# Redesigning a minibinder against Aphanomyces shikimate kinase

Target, shikimate kinase from Aphanomyces (possibly a single domain of it): MDSTALEGPVLVYLVGWPGTGKQTIGHAMQRLVPTCHFFSNHHVIDLAKAIAGPRGSASPSYQRIRGDVHANAVDLLLSQLRATNAPAIMTGAHAGGAGDVGVFGNVYAAATHAGIPVVGVLLRCSLEENKRRVATDERQGRKLTNPDDLDTIYATKTLFDAVPHPIDLDVTQMSPDEAAHCIWTHVRHVRNNLP

Starting minibinder: SLKEDLIMAFKLLALAFADFPEVVEILKKGIEELEKEGLTDEEIKEIFKKVAEKALEVWEKQIGGEIPEENIGADNFARNALRVFVQ

The predicted pose of the binder on its target:
């Protein structure tokens, strides 16, 4: 285990297509740095669905509720990171549409206001390996509906990359532990070189 | 730095409002203003405030009413950025 300690809070934002291993890599990152939080958007979605009512995400008020829940949850997370001097991981699979950029932008604004640096990580993976990882996620109850969706994504979309202090990491032939080590090395470098 | 943070914010806003070219142009001019040398933090905040408020004004006129569902995230971001960075 790399014993170099982080000196302060930092928000690590993982961007990658579905099935690239964001959760698995995030958990490996937590094993290396046990104080690290993993903030999952699924918790926000589940709470927003519950508040919106029996129709869940089909409710007309769902998107407003999700936005409010997300903003409050992010503020609380950032406050906790400052209080405990801890890092956190957030994830996104963004193609750069207006909604996706808005979600990241709100996180960026909140973190900057809290004085917590954001470090972006772009996780890239070959189409073939992404398909293999999606099959593994199916055994864990998380599935992209159709491998043809990945074909369309890779043929027509570009991963959102307007994140601060980015590292572009090809994880096709990396274990989760290897990816986590690379990410923490970059994160420490960024933090040690901030003014 | 404050300058670098607000330039990043304008770049993100320009991406969020990409379907509205007049808004994007306002934001791009804001970036050019922030890139000038010798600005104090108060001048930087004032530039950000003026540009972001103008961008929102133009955008609100263009939508003319109810915010489309696909633009709620962008609207929230712009208003939150004003609140957060200008305080």
């Amino acid at each position: 285990m790399d014993s170099t300690a982080l000196e302060g809070p930092v928000l690590v934002y993982l961007v990658g297509w579905p099935g690239t291993g964001k959760q698995t890599i995030g958990h490996a990152m937590q094993r290396l740095v046990p104080t690290c939080h993993f903030f999952s958007n699924h918790h926000v979605i589940d709470l927003a669905k519950a508040i919106a009512g029996p129709r869940g995400s089909a409710s007309p008020s769902y998107q407003r509720i999700r936005g409010d829940v997300h903003a409050n949850a992010v503020d609380l997370l950032l406050s906790q990171l400052r209080a405990t001097n801890a890092p956190a991981i957030m994830t996104g699979a963004h193609a750069g549409g207006a909604g996706d950029v808005g979600v990241f932008g709100n996180v960026y604004a909140a973190a900057t206001h809290a004085g917590i640096p954001v470090v972006g990580v772009l996780l890239r993976c070959s189409l073939e390996e992404n398909k293999r990882r999606v099959a593994t996620d199916e055994r864990q109850g998380r599935k992209l509906t159709n491998p043809d969706d990945l074909d369309t994504i890779y043929a027509t979309k570009t991963l959102f990359d307007a994140v601060p202090h980015p590292i572009d990491l090809d994880v096709t032939q990396m274990s989760p532990d290897e990816a986590a080590h690379c990410i923490w090395t970059h994160v420490r470098h960024v933090r040690n070189n901030l003014p | 730095s404050l300058k670098e943070d607000l330039i990043m914010a304008f770049k993100l806003l320009a991406l969020a409002f990409a379907d509205f070219p007049e808004v994007v142009e306002i934001l791009k001019k804001g970036i050019e203003e922030l890139e000038k040398e010798g600005l104090t933090d108060e001048e930087i905040k004032e530039i950000f405030k003026k540009v972001a408020e103008k961008a929102l004004e133009v955008w609100e006129k263009q939508i003319g009413g109810e915010i489309p569902e696909e633009n709620i995230g962008a609207d929230n971001f712009a208003r939150n950025a004003l609140r957060v960075f200008v305080q």

All structures and binding outcomes here are predictions from modeled complexes, not measurements.

## Step 1: L15F and Q87H

Binder L15, in helix 1, rests against target V101, while binder Q87, at the C-terminus, makes no lasting contact. With L15F and Q87H, predicted affinity decreases. The variant cannot be placed reliably on the target, so its contacts are unknown and neither replacement can be singled out. The starting design remains the running best.

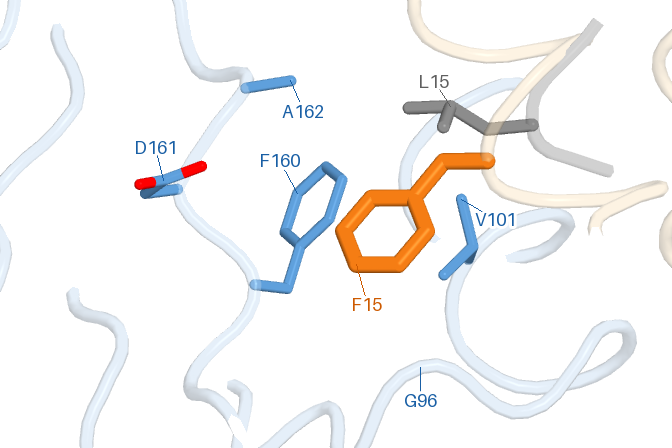
L15F near target V101, F160 and A162, with the old side chain gray, the new one orange and target residues blue. The close-ups each come from a single predicted structure, whose polar contacts are dashed; only those that persist from model to model count as bonds in the text.

## Step 2: A16M

Binder A16, also in helix 1, touches target V101. The predicted effect of A16M is strongly negative, and it is discarded. No dependable binding geometry emerges; the long methionine probably lacks room where a methyl group sat.

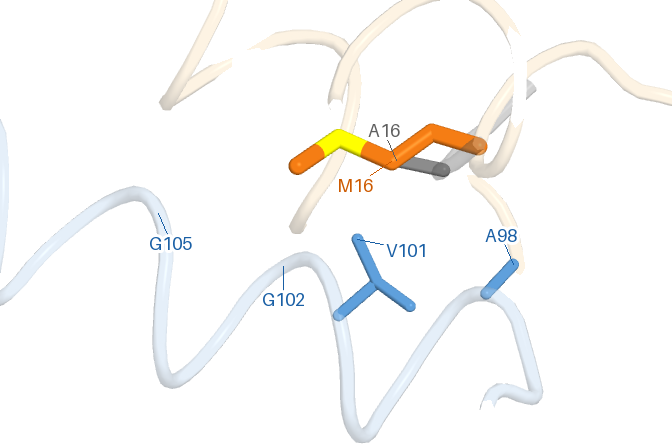
A16M near target A98, V101 and G102.

## Step 3: D5M and N80D

Binder D5 in helix 1 contacts target T112, and binder N80 in helix 4 hydrogen-bonds to target N106. The variant with D5M and N80D is predicted to bind more weakly and is dropped. Its placement is uncertain. Aspartate cannot donate a hydrogen bond as asparagine can, but the methionine could equally be responsible.

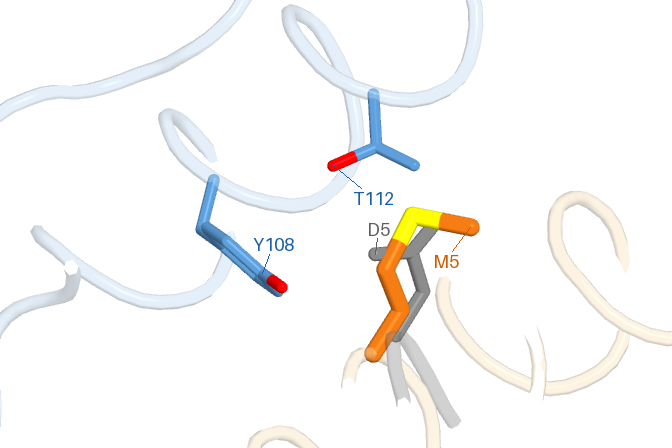
D5M near target Y108 and T112.

## Step 4: A16F and F77H

This step pairs A16F, beside target V101, with F77H in helix 4, where the binder's phenylalanine lies over target G102 and G105. Predicted affinity decreases sharply, so neither is kept. The complex is too uncertain to show contacts. Crowding at position 16 could suffice, although polar histidine may also cover the glycines less well.

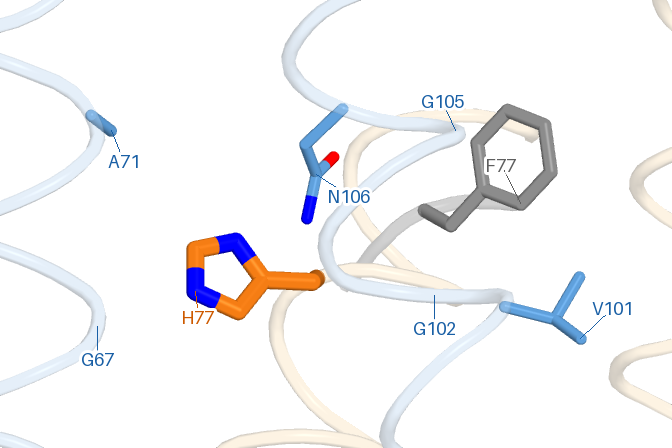
F77H near target G102, G105 and N106, with the variant laid onto the earlier design's pose.

## Step 5: F85S

Binder F85, in helix 4, covers target Y108, A109 and T112. F85S is predicted to bind far more weakly and is set aside. The model finds no trustworthy arrangement, plausibly because a small, polar serine leaves this largely nonpolar patch uncovered.

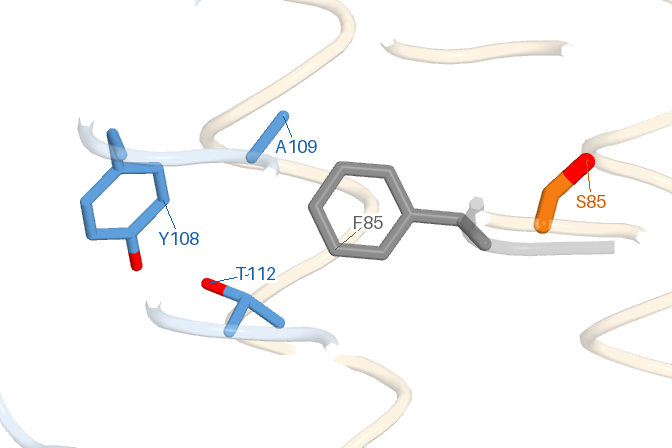
F85S near target Y108, A109 and T112.

## Step 6: A16Q

Glutamine now replaces binder A16 next to target V101. The predicted effect is strongly negative, and alanine stays. Again the binder has no well-defined position. Since polar glutamine fares like nonpolar methionine, size is the likely problem.

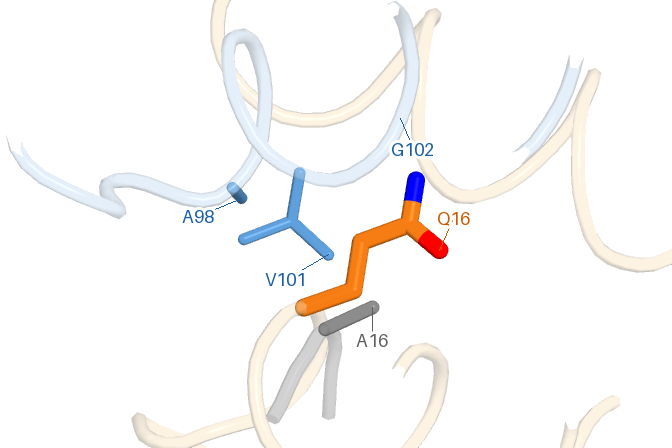
A16Q near target A98, V101 and G102.

## Step 7: L12V

Binder L12, in helix 1, nestles among target V101, F104, Y108, F160 and A162. With L12V, predicted affinity decreases greatly, and leucine is retained. The variant does not dock convincingly. Valine is hydrophobic too, but probably too short to fill this pocket.

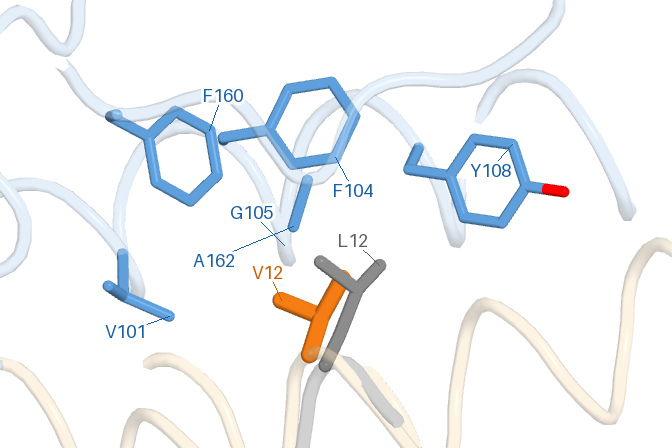
L12V near target V101, F104, Y108, F160 and A162.

## Step 8: E70Q

Binder E70, in helix 4, only grazes target A98 and G99. E70Q leaves predicted affinity essentially unchanged and is not adopted. Glutamine grazes the same residues, while binder L12 loses touch with target F160. Charge seems unimportant at this peripheral position.

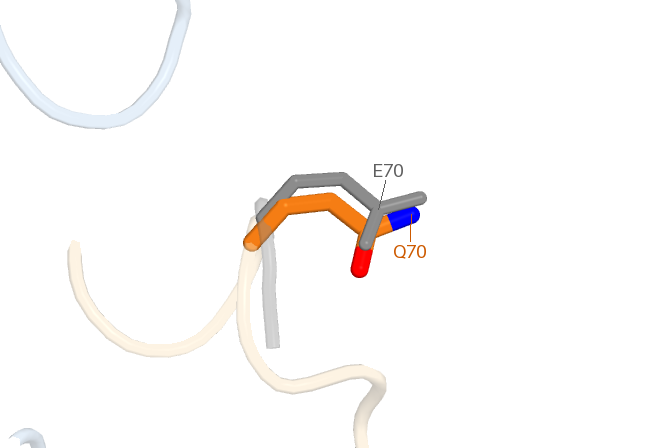
E70Q, with no target residue close enough to be drawn.

## Step 9: V84Y

Binder V84, in helix 4, leans on target H113. V84Y is predicted to bind much more tightly and becomes the running best. Tyrosine contacts target D75, A109, A110 and H113 and hydrogen-bonds to that aspartate, while a backbone hydrogen bond forms with H113. The gain likely comes from a ring that covers the small alanines and carries a hydroxyl out to the carboxylate.

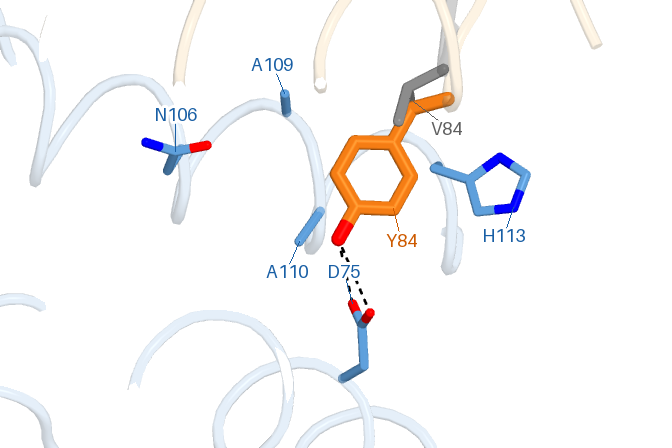
V84Y near target D75, A109, A110 and H113.

## Step 10: A9L and A81V

Binder A9 in helix 1 just brushes target Y108, as binder A81 in helix 4 does target A109. The predicted effect of A9L with A81V is positive, and both join Y84 in the running best.

L9 sits against target Y108 and A109, whereas V81 remains marginal. Binder D5 gains a hydrogen bond to target Y108 and binder F85 reaches target H113, although binder M8 leaves target P164. Leucine may fill a gap, but this step cannot separate the two replacements.

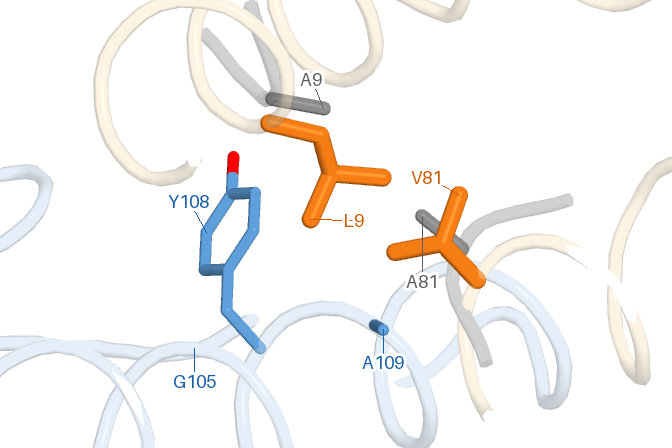
A9L and A81V near target G105, Y108 and A109.

## Step 11: L9A

L9A reverts the binder leucine lying against target Y108 and A109, leaving V81 in place. Predicted affinity decreases steeply, so L9 stays. Alanine scarcely reaches Y108, and binder D5 loses its hydrogen bond to that residue. This isolates L9 as important, probably for both its own packing and the seating of D5; the value of V81 remains unresolved.

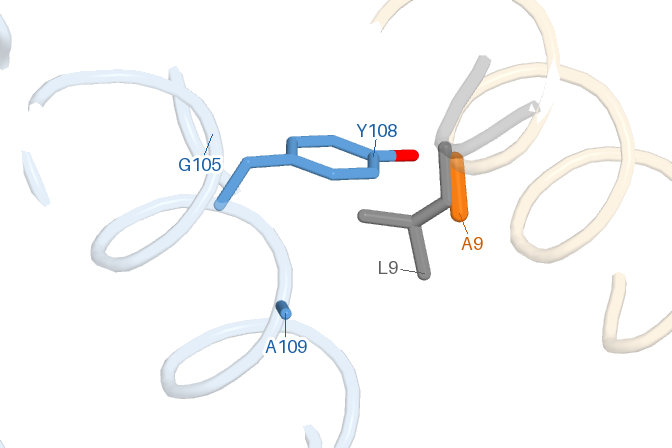
L9A near target G105, Y108 and A109.

## Step 12: L9F and F85L

Binder L9 contacts target Y108 and A109, and binder F85 now covers target A109, T112 and H113. With L9F and F85L, the design is predicted to bind more weakly, and the running best stands.

F9 extends to target T112, but L85 retains only T112. Binder L12 regains target F160, and binder F77 forms a backbone hydrogen bond with target N106. Meanwhile binder D5 loses target T112, and binder I72 and D75 lose target R64. Moving the ring may reseat the binder unfavorably, though neither replacement is tested alone.

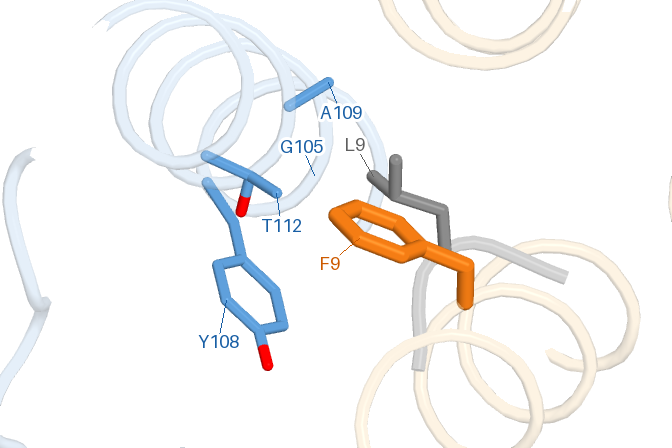
L9F near target Y108, A109 and T112.

## Step 13: M8Y and Y84L

Binder M8, in helix 1, touches target Y108 and V163, while binder Y84 spans target D75, A109, A110 and H113. The predicted effect of M8Y with Y84L is about neutral, and neither is carried forward.

Y8 contacts target Y108 and P164 and hydrogen-bonds to the target backbone at A162 and V163. L84 gives up target D75 but keeps the other contacts. A gain at position 8 may offset a loss at 84, or leucine may simply cover enough surface.

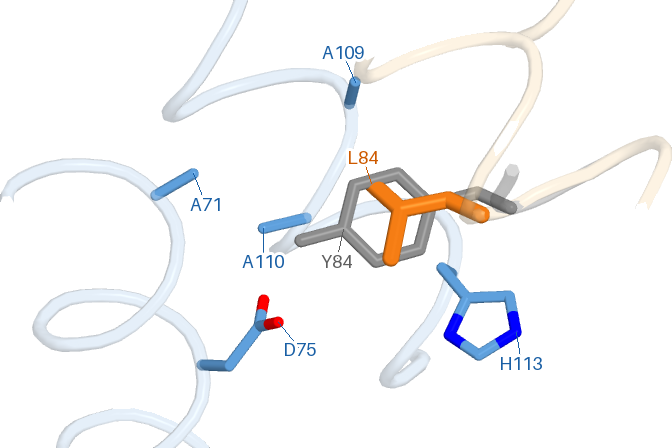
Y84L near target D75, A109, A110 and H113.

## Step 14: L12S and F85Y

In the running best, binder L12 meets target V101, F104 and Y108, and binder F85 meets target A109, T112 and H113. With L12S and F85Y, predicted affinity decreases markedly, and both are discarded.

S12 makes only glancing contact with target V101 and A162. Y85 lies against target A109 and H113 and hydrogen-bonds to their backbone. Given step 7, the emptied pocket at position 12 is the likelier cause, although Y85 cannot be judged separately.

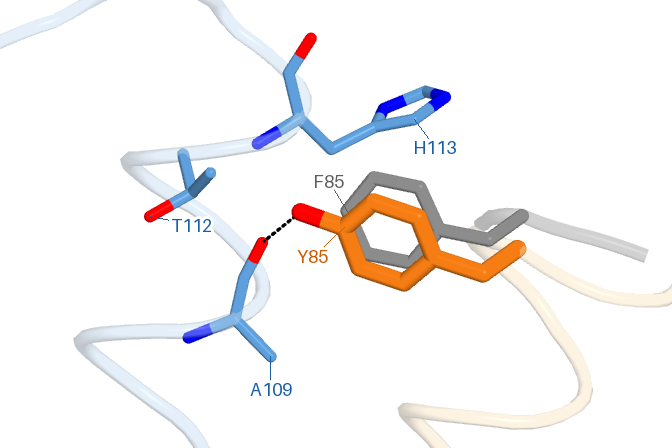
F85Y near target A109, T112 and H113.

## Step 15: D75E and Y84E

The binder's own D75, in helix 4, forms a salt bridge with target R64, while binder Y84 hydrogen-bonds to the target's D75. The variant with D75E and Y84E is predicted to bind far more weakly and is dropped.

E75 makes no persistent contact, and binder N76 loses its hydrogen bond to target R64. E84 keeps target H113 but abandons A109 and A110 and puts negative charge near target D75. Repulsion and lost packing plausibly contribute, though the replacements are not separated.

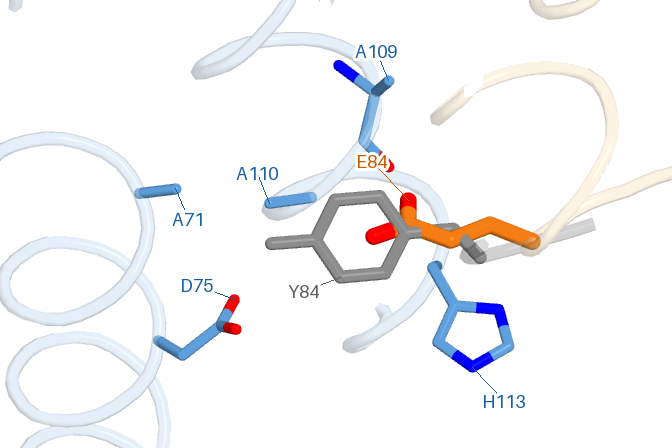
Y84E near target D75, A109, A110 and H113.

## Step 16: Y84V

Y84V restores valine where the binder's tyrosine reaches target D75, A109, A110 and H113. The predicted effect is negative, so Y84 stays. Valine retains only H113, including the backbone hydrogen bond, and binder N80 gains packing against target N106. This supports the inference that position 84 benefits from a longer reach.

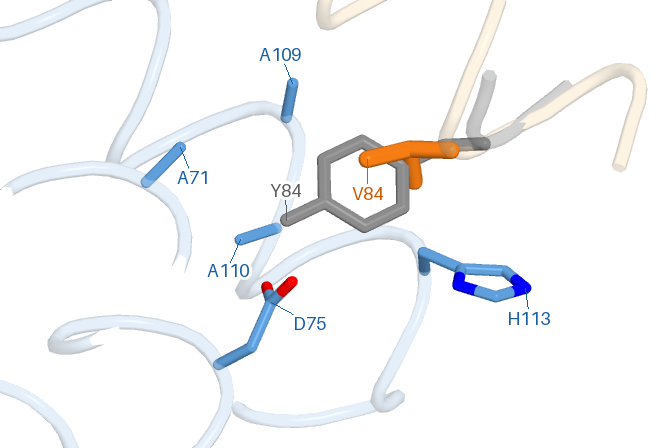
Y84V near target D75, A109, A110 and H113.

## Step 17: A16G and I67V

Binder A16 touches target V101, and binder I67, in a loop, skims target R64. With A16G and I67V, predicted affinity holds about steady, and the running best is unchanged. G16 lightly touches target A98 and V101, and V67 still skims R64. Position 16 apparently tolerates shrinking far better than growing.

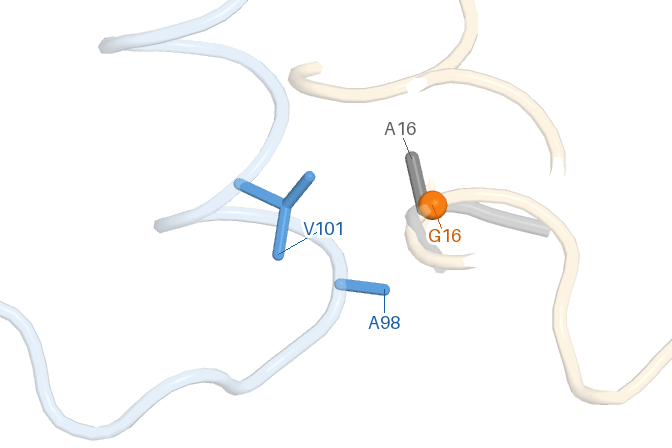
A16G near target A98 and V101.

## Step 18: I72Q

Binder I72, in helix 4, lies against target Q63 and R64. I72Q is predicted to bind about as tightly and is not adopted. Glutamine has no stable contact, and binder D75 and N76 lose their bonds to target R64. These interactions may contribute little, perhaps because water competes for them.

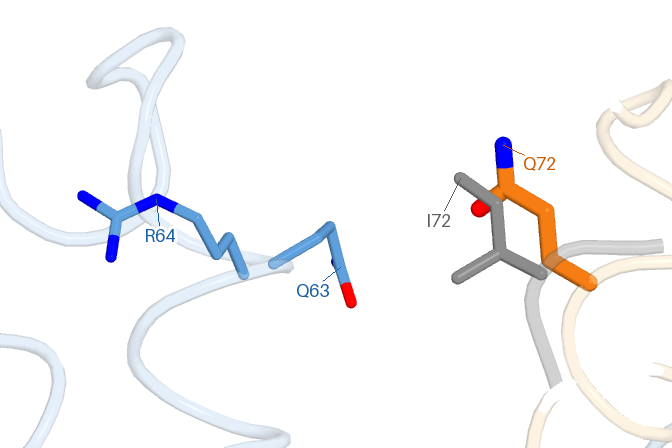
I72Q near target Q63 and R64.

## The final design

The overall best comes from step 10 and carries A9L, A81V and V84Y. It is predicted to bind much more tightly than the starting design, with a confidently modeled interface.

Final sequence: SLKEDLIMLFKLLALAFADFPEVVEILKKGIEELEKEGLTDEEIKEIFKKVAEKALEVWEKQIGGEIPEENIGADNFARNVLRYFVQ

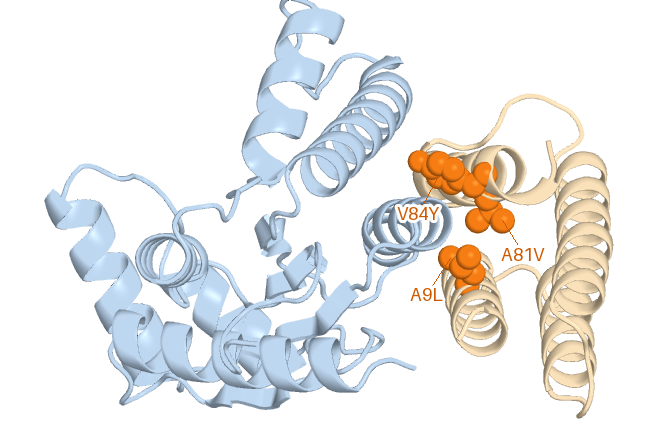
The whole final complex, with the target pale blue, the binder pale orange and side chains that differ from the start as orange spheres.

## What this target wants from a binder

The predictions favor nonpolar side chains from binder helices 1 and 4 fitted along the target helix running from V101 to H113. Leucine suits binder position 12, among target V101, F104 and Y108, and position 9, over target Y108 and A109. Phenylalanine suits position 85, beside target T112. At 84, tyrosine both covers target A109 and A110 and hydrogen-bonds to target D75; leucine may serve, at least alongside Y8. Position 16, facing target V101, needs to stay small.

Binder D5, L15, F77 and N80 are reasonable to keep, although they were changed only in pairs. Binder positions 70 and 72 appear tolerant, and the polar contacts with target R64 seem dispensable.

The predictions argue against shortening the side chains at binder positions 9, 12 and 85, enlarging position 16, and probably placing an acidic residue at 84, next to the target's D75.